# Side-chain changes in a minibinder against a Geomonas hemerythrin-like protein

The target is a hemerythrin-like domain-containing protein from Geomonas.

Target sequence: MPIIEWNAGFMLGIGEIDQHHKQLVQLLNDTYDEFRAGARIGLPVIEQLIDHAERIFTLEEQLMREVCYPQLGEHLNEHEGFTSRIGGFKANYTNSEGTSIELLWFLCNWVTHHLRETDAELAQFIEVHKIQKRLRKPVQPRR

Starting binder sequence: MSIEERIPRKLLDFIVELLKRLLKAEADSGSSEASEEIAEILRVLPRMFSPDRYDEVIRRLAAA

This is the structural model for those sequences.
């Protein structure tokens, strides 16, 4: 049973971002399954998580700038918090059960909150922004 | 129970089951590796859990 069940609640309606989010959730589920089977979380997994996060954050930050997202600062704080915390796990890495548990607890909570709440707020803004722009859209050139 | 509550619940349940297995291994064989892992897990739990969830883990271990 996966620790994070992927479902429609994770879908933002932004295809490229949704695909990367699904891959991140899959990596986390695979990591949890291996840990449950007796493996400890190694540095290569931490590096994969960093690589995935950097690609996702780049896309989200680009999108937020393109739409002039009013809560960019708050959203960036979460990206920086992830990067700082996972970097700490990497820099202070020990191969222990406690380290693996603490990392999984952080990742499960962070990923669930960020994807389902923080990114959902961005997706909601984009939908409202699109509707507002359509209502204020200049009249088609005529005559 | 919200979907967010279910995810933390699954991990908390697994941590309790892992600690139970390590405690049994320590009791059955005196494994120093199990003792060290138990100590490490118990050291990190206060950084992870609210006091209520930490108390729940301890209570569930005592009940076993």
């Amino acid at each position: 049973m996966p620790i994070i069940e992927w479902n429609a609640g994770f879908m933002l309606g932004i295809g490229e971002i949704d695909q990367h989010h699904k891959q991140l959730v899959q990596l986390l589920n695979d990591t949890y399954d291996e840990f449950r089977a007796g493996a400890r979380i190694g540095l290569p997994v931490i590096e994969q998580l960093i690589d995935h996060a950097e690609r996702i954050f780049t896309l989200e930050e680009q999108l937020m700038r393109e739409v002039c997202y009013p809560q960019l600062g708050e959203h960036l704080n979460e990206h920086e918090g992830f990067t700082s915390r996972i970097g700490g796990f990497k820099a202070n890495y020990t191969n222990s059960e406690g380290t693996s548990i603490e990392l999984l607890w952080f990742l499960c909570n962070w990923v669930t909150h960020h994807l389902r709440e923080t990114d959902a707020e961005l997706a909601q803004f984009i939908e409202v922004h699109k509707i507002q722009k359509r209502l204020r859209k200049p009249v088609q050139p005529r005559r | 129970m919200s979907i967010e509550e279910r995810i933390p619940r699954k991990l908390l349940d697994f941590i309790v089951e892992l600690l139970k297995r390590l405690l049994k291994a320590e009791a059955d064989s005196g494994s120093s590796e199990a003792s060290e892992e138990i100590a490490e897990i118990l050291r990190v739990l206060p950084r992870m859990f609210s006091p209520d969830r930490y108390d729940e883990v301890i209570r569930r271990l005592a009940a076993a």

All the structures and effects on binding described here are predicted by computation, and none has been measured.

## Round 1: isoleucine 7 to leucine

Changing the binder's isoleucine 7 to leucine gives a poorer predicted binder, so the starting sequence remains the working design. Ile7 sits in helix 1 and rests against target Thr112, whereas the leucine variant cannot be placed reliably on the target. The two side chains are equal in size and branch at different carbons, which suggests that shape matters here.

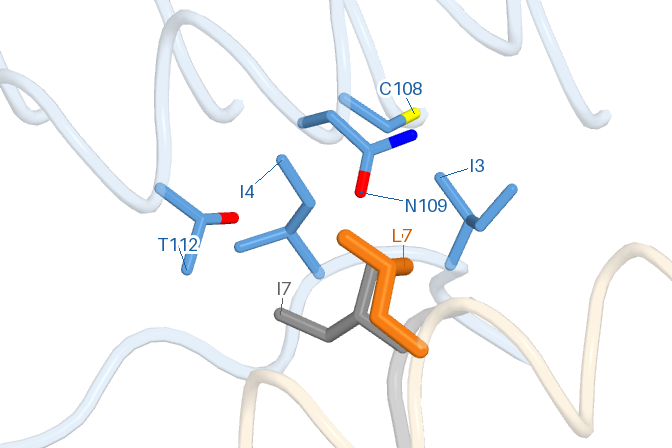
Isoleucine 7 to leucine, with the old side chain in gray, the new one in orange, and target Ile3, Ile4, Cys108, Asn109 and Thr112 in blue. Each close-up shows one of several predicted models, with close polar atoms joined by dashes; the discussion ignores those that don't recur across predictions.

## Round 2: glutamate 4 to lysine and isoleucine 41 to aspartate

With glutamate 4 changed to lysine and isoleucine 41 to aspartate, the design is a far poorer predicted binder. Glu4, in helix 1, touches target Thr112 near the similarly charged Glu117, while Ile41, in helix 2, lies against target Glu97 and Ile101. The variant has no trustworthy bound arrangement. Putting a carboxylate between an acidic residue and a hydrophobic one is probably costly, though the lysine may also contribute.

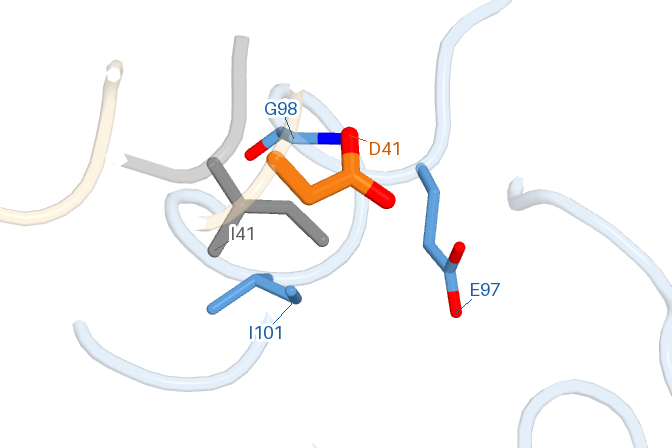
Isoleucine 41 to aspartate, beside target Glu97, Gly98 and Ile101.

## Round 3: arginine 47 to leucine

Arginine 47 to leucine makes a poorer predicted binder and is dropped. Arg47 reaches from helix 2 to form a salt bridge with target Glu102. Leucine has no charge to offer, so losing that pairing is the likely cause, although the variant's placement is too uncertain to show it.

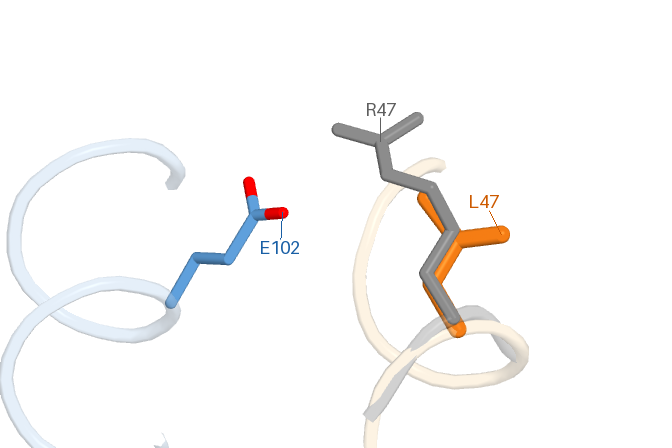
Arginine 47 to leucine, with target Glu102.

## Round 4: arginine 53 to phenylalanine

A poorer predicted binder also results from changing arginine 53 to phenylalanine. Arg53, in helix 3, only grazes target Trp105, and the variant yields no dependable model of the complex. So marginal a contact does not explain the loss.

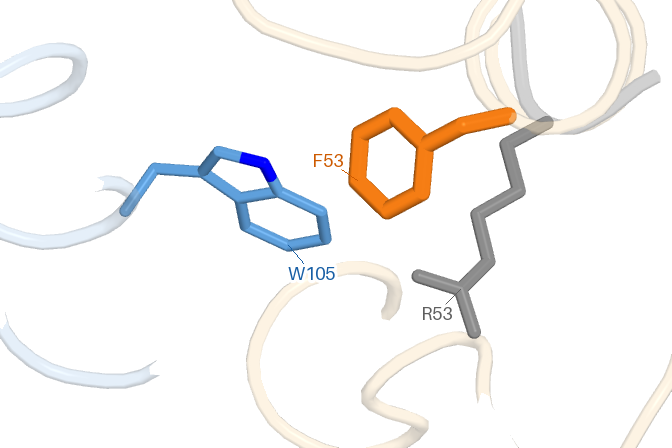
Arginine 53 to phenylalanine near target Trp105, with the variant superimposed on the earlier design's pose.

## Round 5: leucine 11 to asparagine

Changing leucine 11 to asparagine produces a much poorer predicted binder. From helix 1, Leu11 nestles among target Ile3, Leu104 and Trp105, a thoroughly hydrophobic group. With asparagine, the binder's position becomes uncertain. A polar amide would presumably give up water here without finding good hydrogen-bond partners in return.

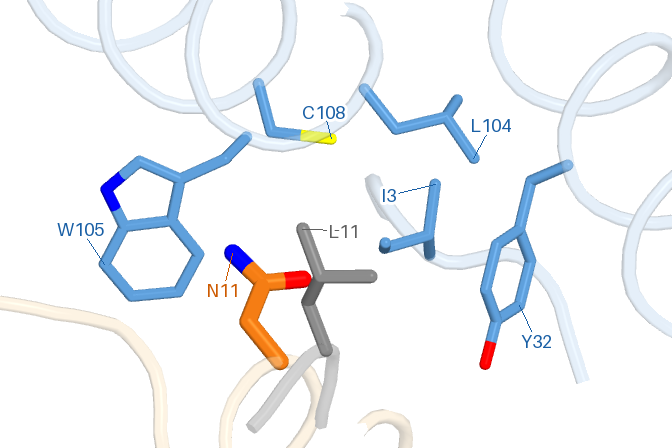
Leucine 11 to asparagine, overlaid on the earlier design's pose, among target Ile3, Tyr32, Leu104, Trp105 and Cys108.

## Round 6: glutamate 40 to lysine

The glutamate 40 to lysine variant is a poorer predicted binder, and the working design is still the starting one. Glu40, in helix 2, lies against target Gly98, and no reliable contacts can be assigned to the lysine. Reversing the charge or lengthening the side chain may be unfavorable, but the glycine contact alone does not say why.

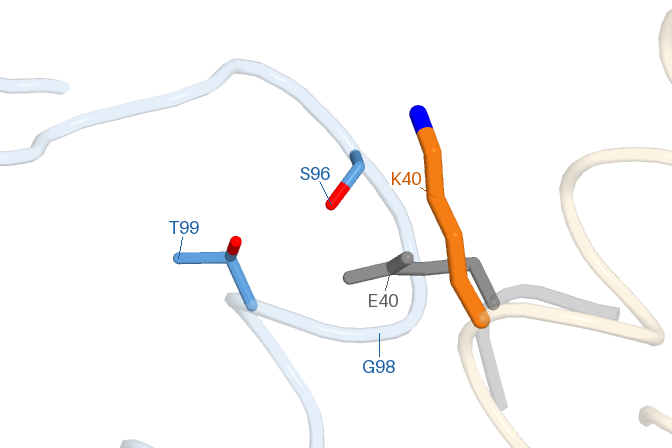
Glutamate 40 to lysine, next to target Ser96, Gly98 and Thr99.

## Round 7: lysine 10 to glutamine and methionine 48 to isoleucine

Together, lysine 10 to glutamine and methionine 48 to isoleucine give a better predicted binder, and both enter the working design. In helix 1, Lys10 hydrogen-bonds to the backbone of target Pro2, whereas Gln10 leans on target Ile3. In helix 2, Ile48 retains methionine's contacts with target Glu102 and Trp105, including the backbone hydrogen bond to Trp105, but lets go of target Ile101.

Elsewhere, the binder's own Ile3 gains contact with target Phe10 and Thr112, and binder Val44 with target Glu102. The gain may come from a subtly different seating of both helices, and neither change can be credited alone.

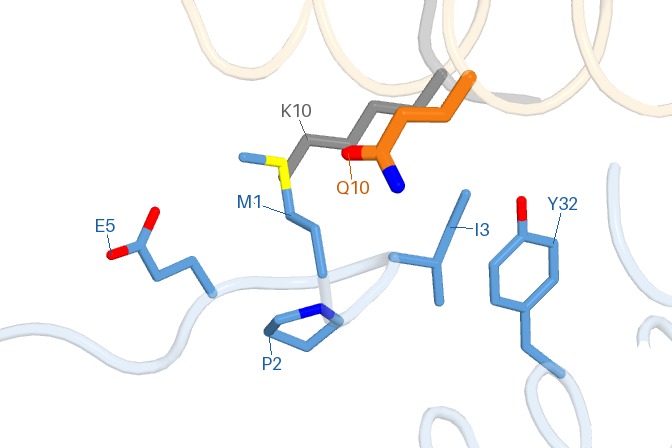
Lysine 10 to glutamine, with target Met1, Pro2, Ile3, Glu5 and Tyr32.

## Round 8: arginine 6 to tyrosine and isoleucine 41 to tryptophan

Pairing arginine 6 to tyrosine with isoleucine 41 to tryptophan leaves a far poorer predicted binder, and neither is kept. Arg6, in helix 1, only brushes target Met1 and Glu5 at this stage, while Ile41 sits against target Glu97 and Ile101. No convincing complex emerges. The indole may be too bulky for the space isoleucine fills, although its effect cannot be separated from the tyrosine's.

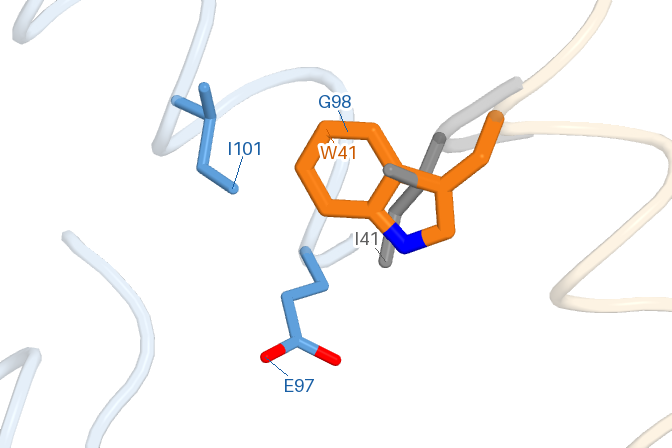
Isoleucine 41 to tryptophan, beside target Glu97, Gly98 and Ile101.

## Round 9: isoleucine 3 to methionine

The design becomes a better predicted binder when its isoleucine 3 changes to methionine, and Met3 is carried forward. Near the start of helix 1, the isoleucine contacts target Phe10, Thr112 and Arg116. Methionine keeps Phe10 and Thr112 and trades Arg116 for target Ile4 and Glu5. Its longer, flexible chain seems better able to span the gap between the target's N-terminal segment and the helix bearing Thr112.

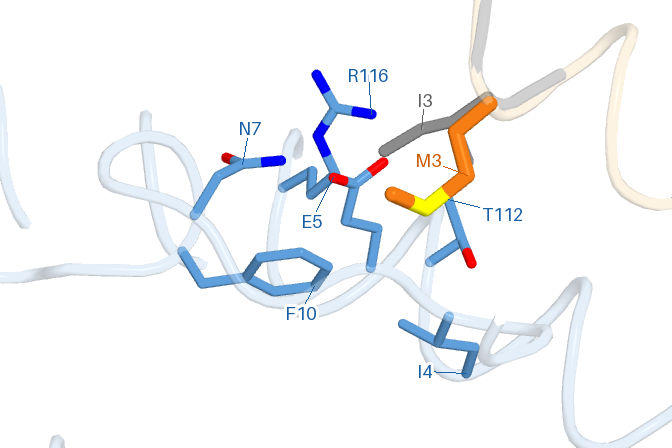
Isoleucine 3 to methionine, among target Ile4, Glu5, Asn7, Phe10, Thr112 and Arg116.

## Round 10: glutamate 4 to alanine

Glutamate 4 to alanine gives a comparable predicted binder, so the working design keeps Glu4. Alanine removes the negative charge close to target Glu117 but makes no lasting contact of its own. The apparent repulsion probably costs little, perhaps because water screens it.

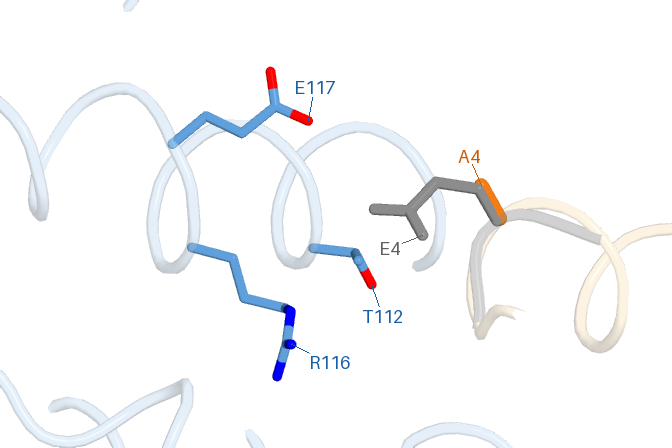
Glutamate 4 to alanine, with target Thr112, Arg116 and Glu117.

## Round 11: isoleucine 41 to lysine and isoleucine 48 to valine

Changing isoleucine 41 to lysine and isoleucine 48 to valine makes a much poorer predicted binder. These helix 2 residues cover neighboring parts of the target, Ile41 at Glu97 and Ile101 and Ile48 at Glu102 and Trp105. The variant cannot be positioned with confidence. Lysine could in principle pair with Glu97, but burying its charge, shortening residue 48, or both may outweigh any such benefit.

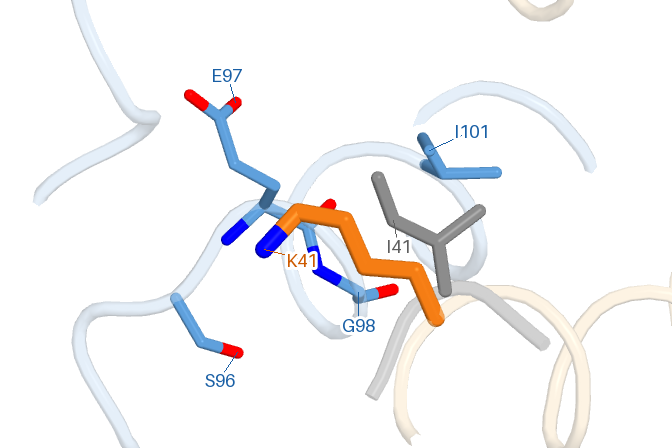
Isoleucine 41 to lysine, superimposed on the earlier design's pose, with target Ser96, Glu97, Gly98 and Ile101.

## Round 12: methionine 3 to glycine and arginine 6 to lysine

Methionine 3 to glycine, combined with arginine 6 to lysine, yields a poorer predicted binder. In the working design, Met3 touches target Ile4, Glu5, Phe10 and Thr112, and Arg6 now rests on target Met1 and forms a salt bridge with Glu5. Neither replacement holds a steady contact, even though lysine preserves the charge.

Binder Pro8 and Phe49 also lose target Trp105, and binder Glu4 is no longer close to target Glu117. Weakening this end of helix 1 appears to disturb distant parts of the interface.

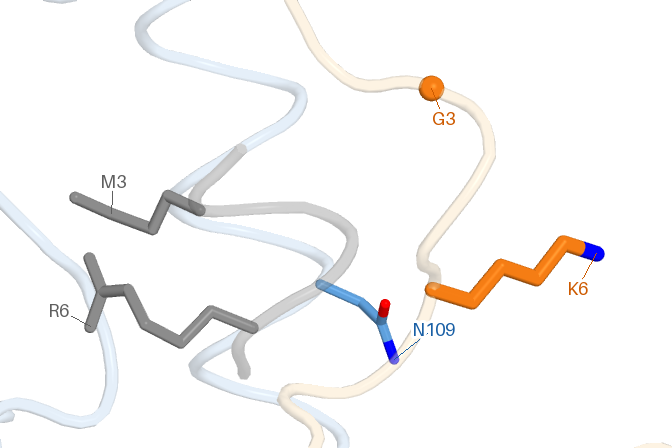
Methionine 3 to glycine and arginine 6 to lysine, with target Asn109 and the old binder overlaid on the new pose.

## Round 13: isoleucine 41 to tyrosine

On its own, isoleucine 41 to tyrosine gives a far poorer predicted binder. The isoleucine's fit against target Glu97 and Ile101 gives way to an ill-defined complex, and this time no second change shares the blame. The site seems to need a compact hydrophobic side chain, a reading that also fits the rounds with aspartate, tryptophan and lysine.

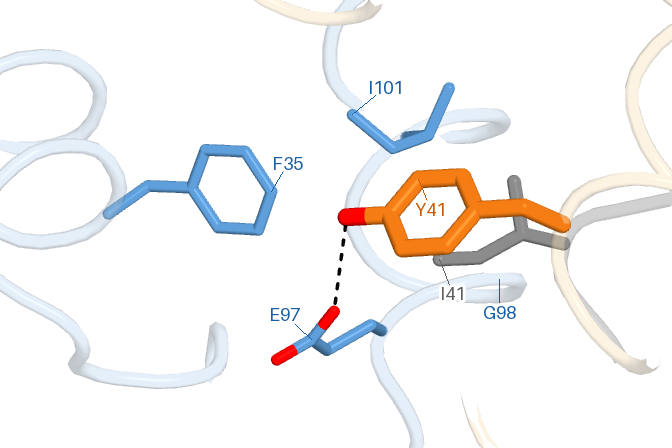
Isoleucine 41 to tyrosine, near target Phe35, Glu97, Gly98 and Ile101.

## Round 14: arginine 6 to isoleucine

With arginine 6 changed to isoleucine, the design is a poorer predicted binder, so Arg6 stays. The contact with target Met1 and the salt bridge to target Glu5 both disappear, and binder Met3 loses its hold on target Glu5 and Phe10. Arginine's reach and broad guanidinium group may steady this corner, which would fit lysine's failure to keep those contacts in round 12.

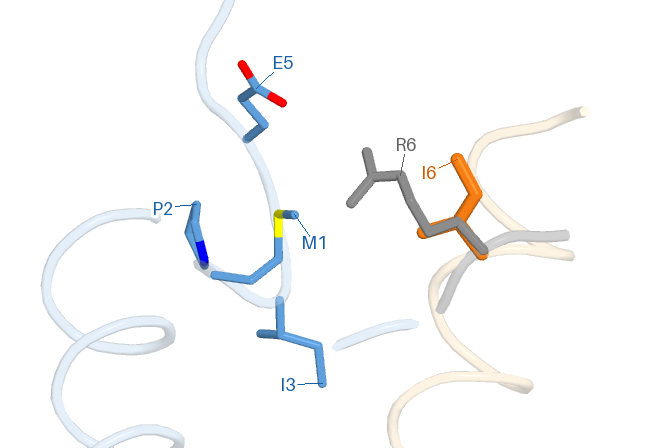
Arginine 6 to isoleucine, with target Met1, Pro2, Ile3 and Glu5.

## Round 15: glutamate 4 to leucine and glutamate 37 to glutamine

Glutamate 4 to leucine and glutamate 37 to glutamine make an about equally good predicted binder, and neither is adopted. Leu4 touches target Thr112 and removes the like charge near Glu117. In helix 2, Gln37 preserves the packing against target Glu97 and the hydrogen bond to its backbone, while the salt bridge with target Arg40 becomes a simple contact. Either that bridge matters little or the two changes offset each other.

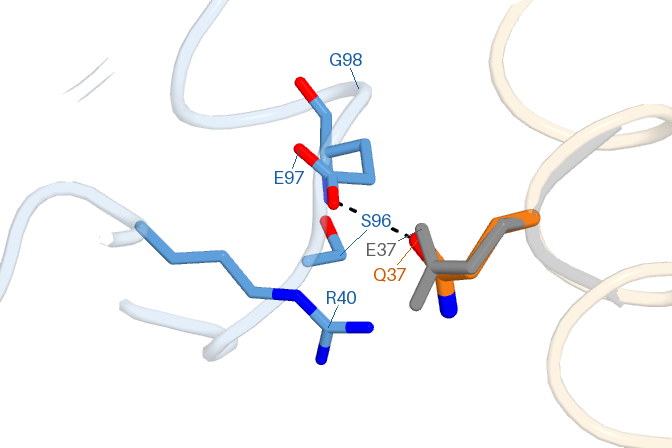
Glutamate 37 to glutamine, beside target Arg40, Ser96, Glu97 and Gly98.

## Round 16: phenylalanine 49 to methionine

The phenylalanine 49 to methionine variant is a similar predicted binder, and Phe49 remains. From a binder loop, either side chain lies against target Trp105, so an aromatic ring seems unnecessary. Binder Gln10 picks up contact with target Ile3, and binder Ile15 with Trp105, without a clear net benefit.

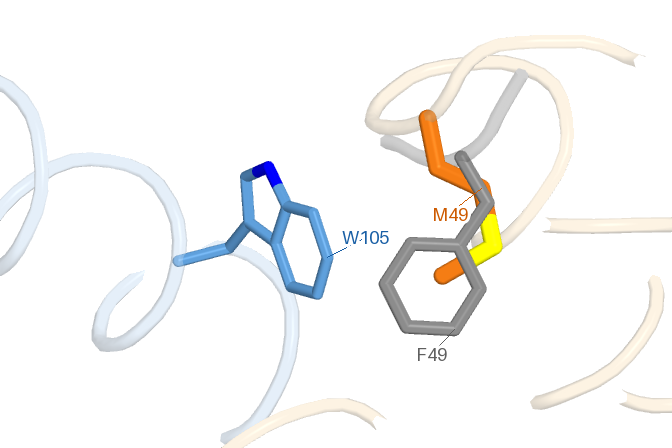
Phenylalanine 49 to methionine, with target Trp105.

## Round 17: proline 8 to glutamine

Changing proline 8 to glutamine gives a far better predicted binder, which becomes the working design. Pro8, in helix 1, rests on target Trp105. Gln8 keeps that contact and also reaches target Asn109, packing against it and forming a hydrogen bond. The new polar pairing is a plausible source of the gain. Glutamine also restores the backbone NH that proline lacks, which may make the helix more regular.

The neighbors adjust as well. Binder Met3 exchanges target Glu5 for Arg116, binder Gln10 gains target Ile3, and binder Ile7 loses target Cys108.

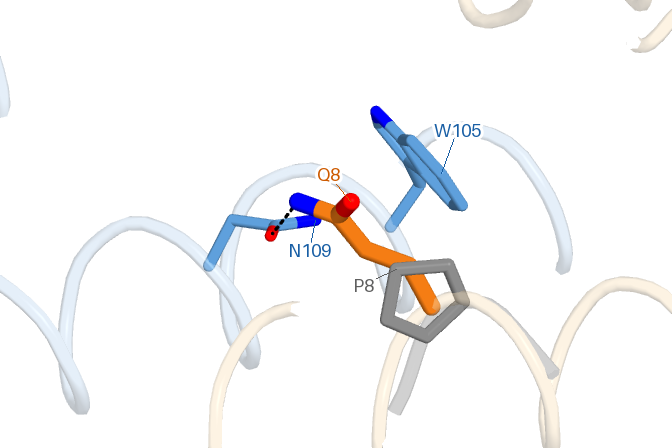
Proline 8 to glutamine, next to target Trp105 and Asn109.

## Round 18: glutamate 40 to aspartate

Glutamate 40 to aspartate leaves an essentially equivalent predicted binder and is not retained. Glu40 now only skims target Ser96 and Gly98, whereas the shorter aspartate hydrogen-bonds to Ser96 and to the Gly98 backbone. Meanwhile, binder Leu18 loses contact with target Glu97. The effects may cancel, or the new bonds may merely replace ones made with water.

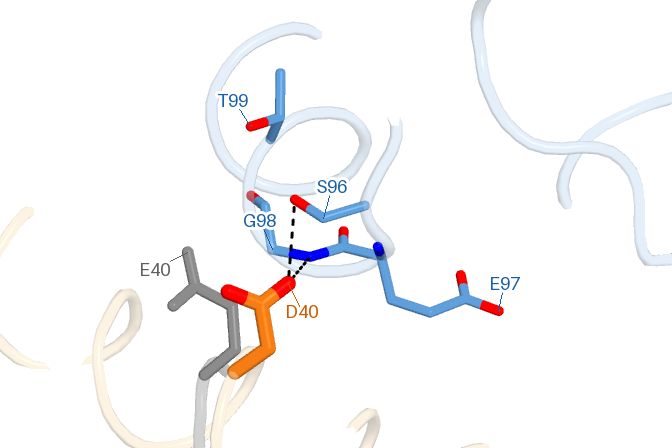
Glutamate 40 to aspartate, with target Ser96, Glu97, Gly98 and Thr99.

## Round 19: aspartate 28 to glutamate

After aspartate 28 changes to glutamate, the design is about as good a predicted binder as before, and Asp28 stays. Neither side chain at this helix 1 position makes a persistent contact with the target, which probably explains why the extra carbon matters so little.

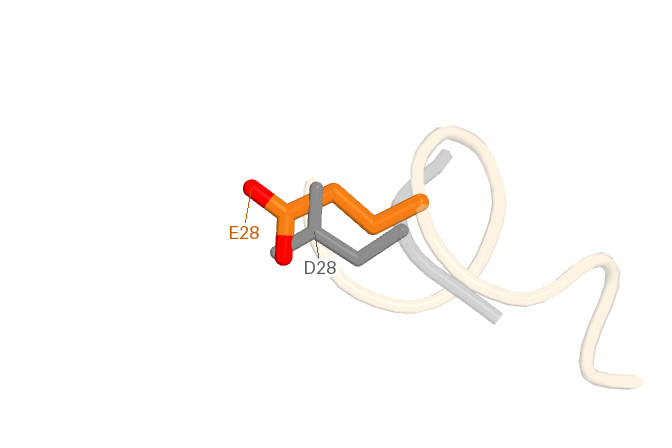
Aspartate 28 to glutamate, with no target residue near enough to be drawn.

## The final design and what the target wants

The best design overall comes from round 17 and is a far better predicted binder than the start, with a confidently modelled interface. It carries isoleucine 3 to methionine, proline 8 to glutamine, lysine 10 to glutamine and methionine 48 to isoleucine.

Final binder sequence: MSMEERIQRQLLDFIVELLKRLLKAEADSGSSEASEEIAEILRVLPRIFSPDRYDEVIRRLAAA

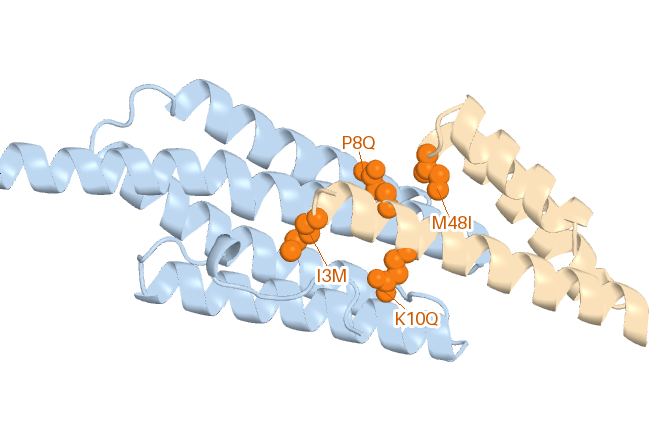
The whole final complex, with the target in pale blue, the binder in pale orange and the side chains that differ from the start as orange spheres.

The predictions favor a hydrophobic center built around target Trp105 and Ile101. Binder Leu11, Ile48 and Phe49 meet the tryptophan, with methionine an acceptable alternative at 49, while binder Ile15 and a compact, aliphatic Ile41 meet Ile101. Binder Phe14, Leu18 and Val44 extend this surface, though they and Ile15 are untested.

Along binder helix 1, the predictions favor a long, flexible methionine at 3 for target Phe10 and Thr112, isoleucine over leucine at 7, and above all a glutamine at 8 that can hydrogen-bond to target Asn109. Gln10 and Ile48 are supported only as a pair. Arginine is favored at binder position 47, opposite target Glu102, and at 6, although its bridge to target Glu5 appears in only some of the models.

The changes to avoid, by these predictions, are aromatic or charged residues at binder position 41, a small polar residue at 11, aliphatic replacements for Arg6 or Arg47, lysine at 40 and phenylalanine at 53. Removing the charge at 4 or exchanging one acid for the other at 28 or 40 is tolerated but brings no predicted gain.